# Mutating a minibinder against copper-containing nitrite reductase

The target was a bacterial copper-containing nitrite reductase, possibly just one domain of it.

Target sequence: MPEGAAIRVADEPQGVALTAKSKADRIVLGAAVYKTNCVACHQPGGVGIPQAFPPLAKSDFLNADKIRAIKIVTGGLQGDVTVNGQDFNGVMPAWSLNDEDIANVLTFIYNSWGNSKDEVTPDEVKTHRVAADKQ

Starting binder: RRRREERRITRELYRLVRLLRRVDPDYARSVRNFVKLVVRRMRRHPSFIREARRILRIYRRILRRMEAQ

All structures here were modeled, so read every effect on binding as a prediction rather than a measurement.

## Around the target's Ala40

Step 1, Y59F, boosted predicted binding. On binder helix 3, Tyr59 had packed against the target's Ala40 and Phe53 and hydrogen-bonded to the Ala40 backbone. Phe kept the packing without the bond, while the binder's Glu51 gained contacts with target Val91. The ring apparently mattered more than its hydroxyl, and this became the template.

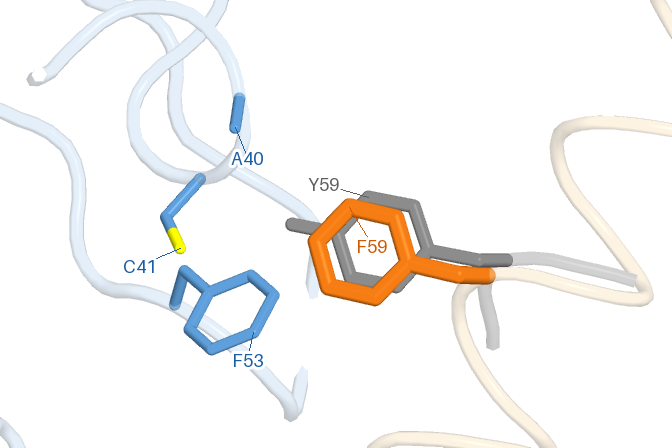
Y59F beside Ala40, Cys41 and Phe53, with the old side chain gray, the new one orange and target residues blue. These views use one predicted model apiece and draw its polar contacts as dashes; the text counts only contacts that most of the models share.

Step 2, Y27E, looked like a major downgrade in silico. Tyr27, on binder helix 2, had rested on the target's Val39 and Ala40 and hydrogen-bonded to Gln43 and the Ala40 backbone. With Glu, no reliable complex emerged. A shorter, charged side chain probably could not replace both the ring's packing and its reach.

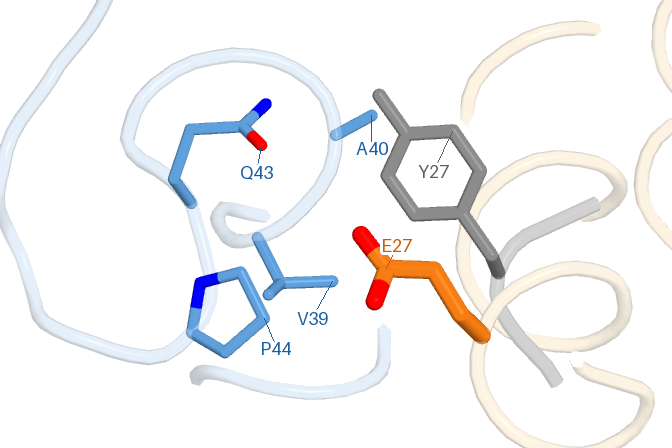
Y27E near target Val39, Ala40 and Gln43.

With V31Y and I62Q together in step 3, the binder was expected to outbind the template. Tyr31 only grazed target Ala40, where Val had packed, and Gln62 lay against target Ile49 as Ile had. The binder's Ser30 gained backbone hydrogen bonds to target Cys38 and Val39, and its Ile58 reached Ile49, though a few contacts elsewhere disappeared. Both mutations were kept, and neither can take the credit alone.

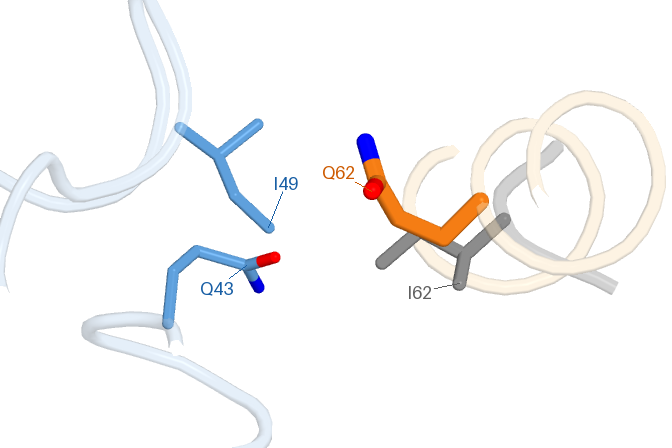
I62Q near target Gln43 and Ile49.

Given S30M in step 4, predicted binding dropped sharply. Ser30 had nestled against the target backbone, hydrogen-bonding to Asn37, Cys38, Val39 and Ala40. Met is bulkier and has no hydroxyl, which likely explains why the variant could not be placed with confidence.

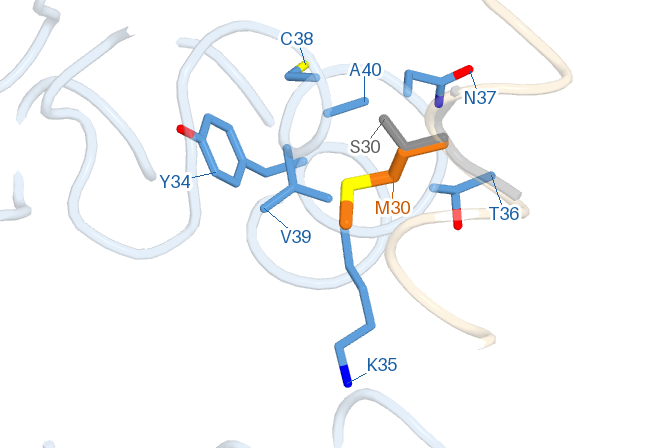
S30M overlaid on the earlier pose, beside target Asn37 through Ala40.

## The Pro93 and Ala52 loops

In step 5, R41L improved modeled binding. Arg41 on binder helix 2 had touched target Val91 and hydrogen-bonded to Gln78 and the Gln135 backbone. Leu instead packed against Pro93 and Gln135, and the binder's Arg44 picked up backbone bonds to target Asp133 and Gln135. A compact hydrophobe may have suited the proline ring while letting Arg44 do the polar work. Leu41 joined the template.

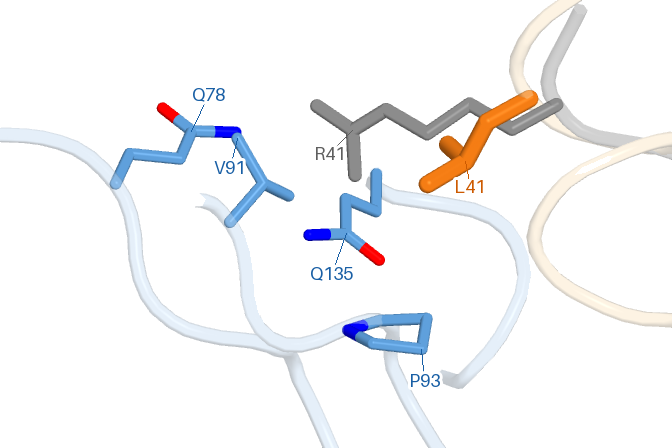
R41L among target Gln78, Val91, Pro93 and Gln135.

Step 6, I58A, came out of the computation as a severe downgrade. Ile58 on binder helix 3 had covered the target's Ile49 and Ala52. The Ala variant found no dependable binding mode, presumably because a lone methyl could not span that greasy patch.

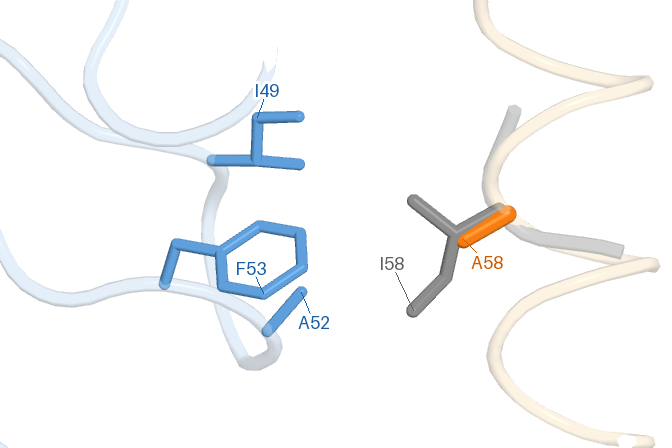
I58A overlaid on the earlier pose, near target Ile49, Ala52 and Phe53.

With R54K in step 7, the binder was predicted to fall far behind the template. Its Arg54 had hydrogen-bonded to the backbone of target Gln51, and Lys left the docking uncertain. Positive charge alone was evidently not enough; the reach and multiple donors of the guanidinium group may have mattered.

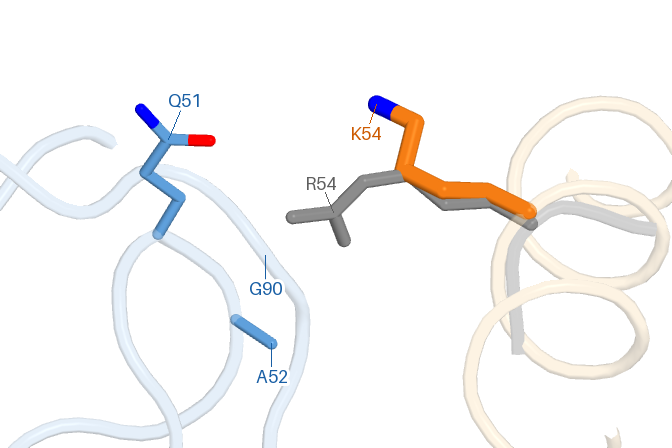
R54K overlaid on the earlier pose, near target Gln51, Ala52 and Gly90.

Given L37R in step 8, computed binding fell. Arg still packed against target Pro93 and Trp95, as Leu had, but the binder's Ser30 lost its bond to the target's Asn37 backbone. Arginine's aliphatic stem may have partly stood in for Leu, with its charge a poor match for those rings.

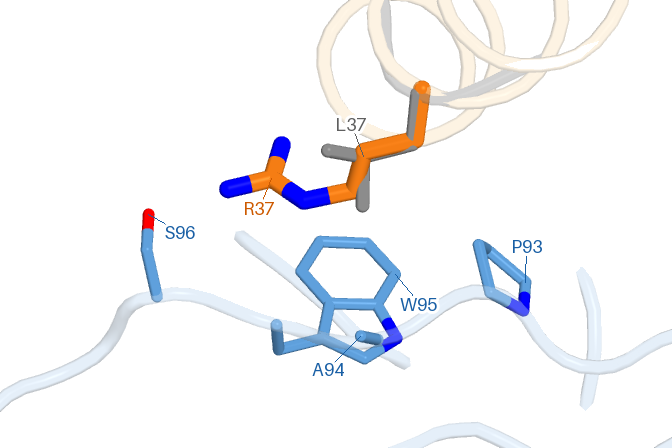
L37R against target Pro93 and Trp95.

## Along the binder's helix 2

Step 9, Y27V, greatly reduced predicted binding. Val could not supply the hydrogen bonds that Tyr27 made to target Gln43 and the Ala40 backbone, and no trustworthy pose resulted. Taken with Y27E, this suggested that the site needed tyrosine's combination of ring and distant hydroxyl.

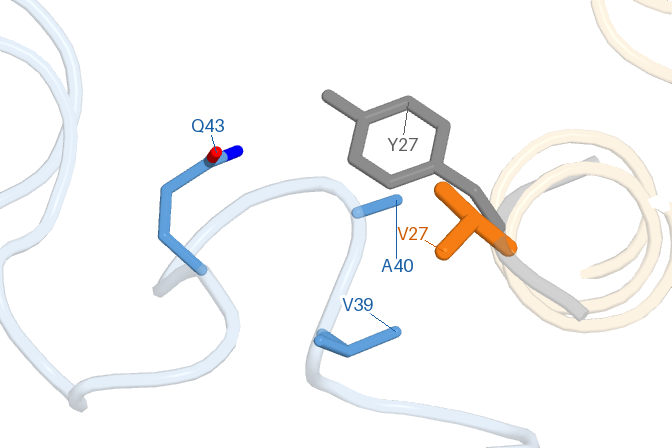
Y27V near target Val39, Ala40 and Gln43.

Checked in silico, R44E in step 10 looked much worse. The binder's Arg44 had bonded to the backbone of target Asp133 and Gln135, whereas the Glu variant lacked a credible complex. A carboxylate cannot donate hydrogen bonds to backbone carbonyls, and it may also have been repelled by Asp133.

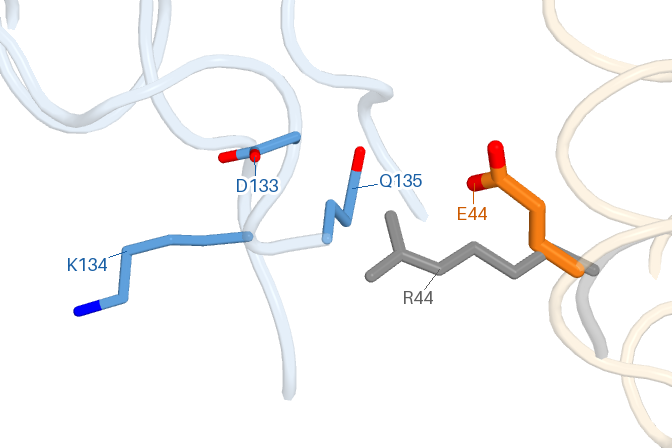
R44E overlaid on the earlier pose, beside target Asp133, Lys134 and Gln135.

Carrying Y31I in step 11, the binder was expected to underperform the template badly. Ile packed on target Ala40 more fully than Tyr had, and binder Tyr27 regained target Val39. However, the binder's Ser30 lost its contacts with target Asn37 and its bond to Cys38. A beta-branched neighbor, like the original Val, may have kept Ser30 from seating fully.

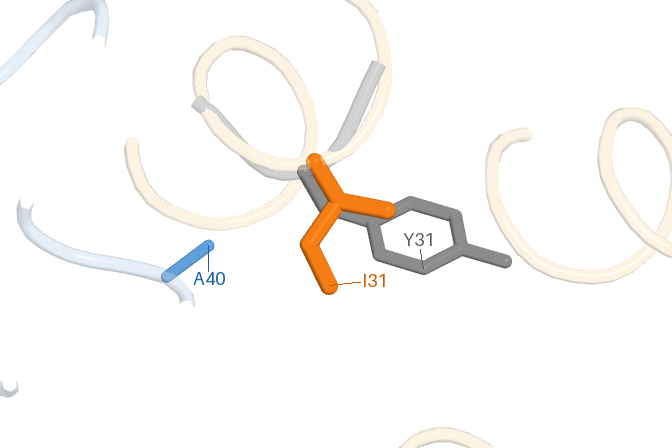
Y31I beside target Ala40.

With N33Y in step 12, predicted binding plunged. The binder's Asn33 had hydrogen-bonded to the backbone of target Thr36 and leaned on Trp95. Tyr gave no convincing arrangement, perhaps because its ring was too large for a spot that a short amide had filled.

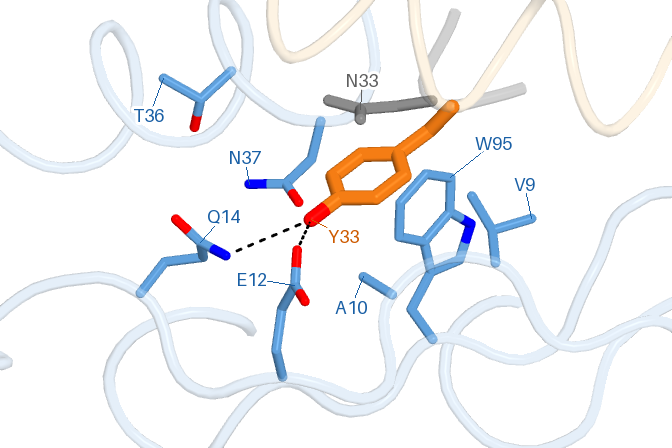
N33Y near target Thr36, Asn37 and Trp95.

## The patch between Phe53 and Trp95

In step 13, F34W cut modeled binding heavily. Like the binder's Phe34, Trp packed against target Cys41, Phe53, Pro93 and Trp95, and it added a bond to the Val91 backbone. Helix 3 gained contacts too, but binder Leu41 left target Pro93 and Gln135, and binder Arg44 lost target Asp133. The larger ring may have levered that end of helix 2 away.

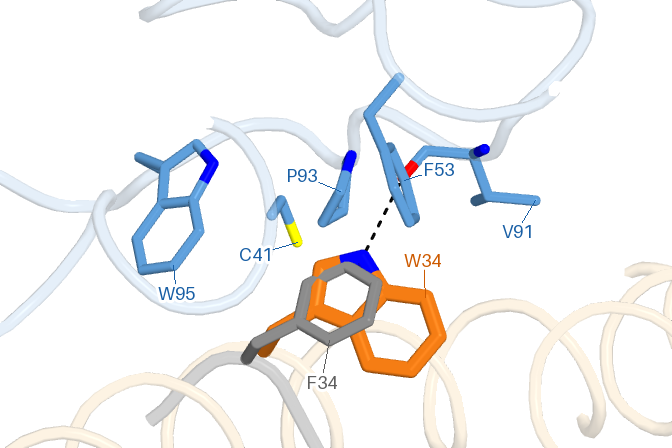
F34W among target Cys41, Phe53, Val91, Pro93 and Trp95.

Step 14, F34V, also looked like a large downgrade in silico, with no well-defined complex. Val retained the hydrophobic character but was probably too short to bridge the four target residues that Phe had touched.

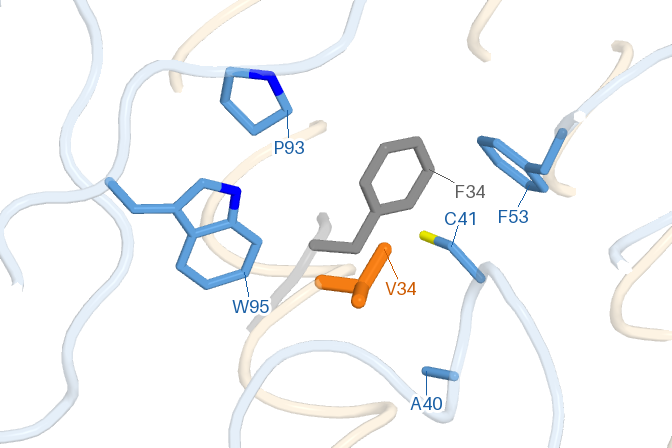
F34V near target Cys41, Phe53, Pro93 and Trp95.

With F34T in step 15, the binder was predicted to trail the template by a wide margin, again without a reliable pose. Thr is about as small as Val and brings a hydroxyl to a nonpolar site. Together, these substitutions pointed to a close fit for Phe.

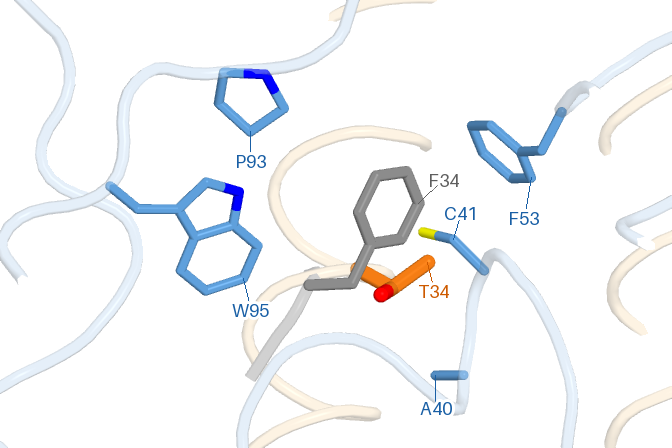
F34T near target Cys41, Phe53, Pro93 and Trp95.

## Lys35, Thr36 and the flanking loops

Given R29L in step 16, computed binding dropped steeply. Leu lay against target Thr36 just as the binder's Arg29 had. Farther along helix 2, Leu41 lost its packing and Arg44 its bond to target Asp133. The local contacts do not explain that distant change.

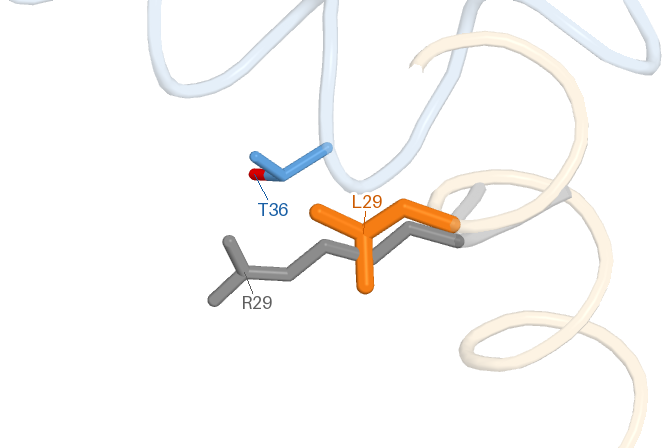
R29L beside target Thr36.

In step 17, D26K and L37I together strongly reduced predicted binding and left the pose unresolved. The binder's Asp26 had formed a salt bridge with target Lys35, so Lys would set like charges side by side. Ile could also have fitted target Pro93 and Trp95 less well than Leu. Either mutation, or both, could have been responsible.

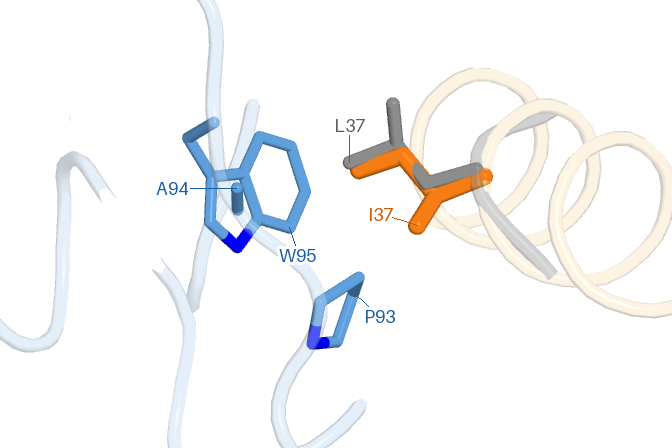
L37I overlaid on the earlier pose, near target Pro93, Ala94 and Trp95.

Step 18 paired Y31I with R54Q and looked like a major downgrade in silico, with no dependable docking. It replaced Tyr31, which brushed target Ala40, and Arg54, which bonded to the backbone of target Gln51. Since Y31I had already fared badly alone, this said little about Gln54.

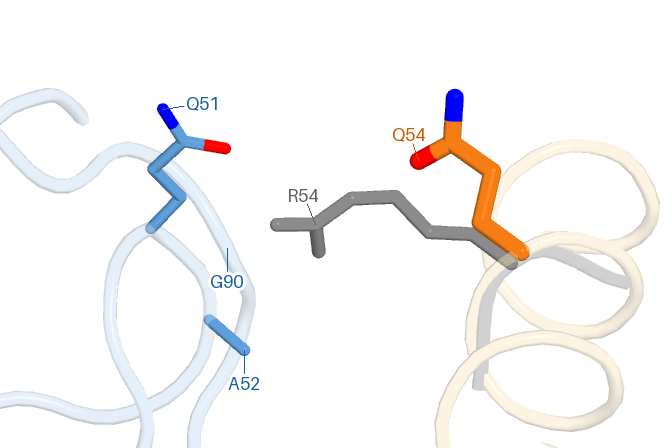
R54Q overlaid on the earlier pose, near target Gln51, Ala52 and Gly90.

## The interface as a whole

The best design was the template from step 5, carrying V31Y, R41L, Y59F and I62Q. It had a confidently modeled interface and was predicted to bind far better than the starting binder.

Final binder: RRRREERRITRELYRLVRLLRRVDPDYARSYRNFVKLVVRLMRRHPSFIREARRILRIFRRQLRRMEAQ

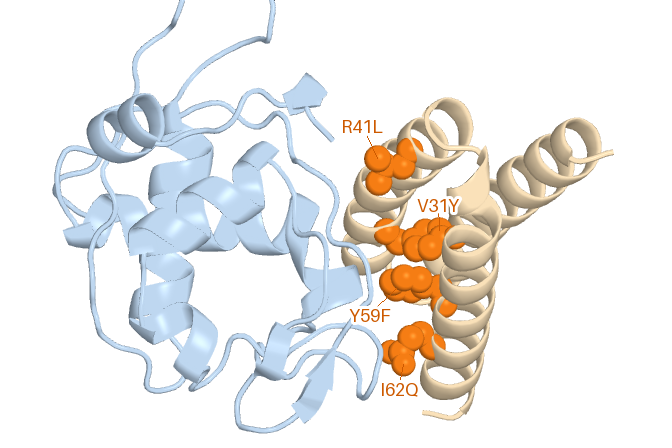
The final complex, with the target pale blue, the binder pale orange and side chains that differ from the start as orange spheres.

The predictions favored a closely fitted hydrophobic center. That meant binder Phe34 against target Cys41, Phe53, Pro93 and Trp95, with Leu37 and Leu41 on Pro93. From helix 3, Ile58 covered target Ile49 and Ala52, and Phe59 covered Ala40 and Phe53.

Around that center, they favored side chains that hydrogen-bond to the target's backbone: Tyr27 to Ala40, a small Ser30 to Asn37 through Ala40, Asn33 to Thr36, Arg44 to Asp133 and Gln135, and Arg54 to Gln51. Binder Tyr31 and Arg29 were worth keeping despite modest direct contact. Asp26, opposite target Lys35, and Gln62, on target Ile49, also belonged to the best design but were never tested alone.

On the binder, the models argued against shrinking positions 27, 34 or 58, enlarging 30, 33 or 34, putting Arg at 37, reversing the charge at 44, or swapping Arg54 for Lys. Extra local contact, as with Ile31 or Trp34, was not favored when it came with losses elsewhere along helix 2.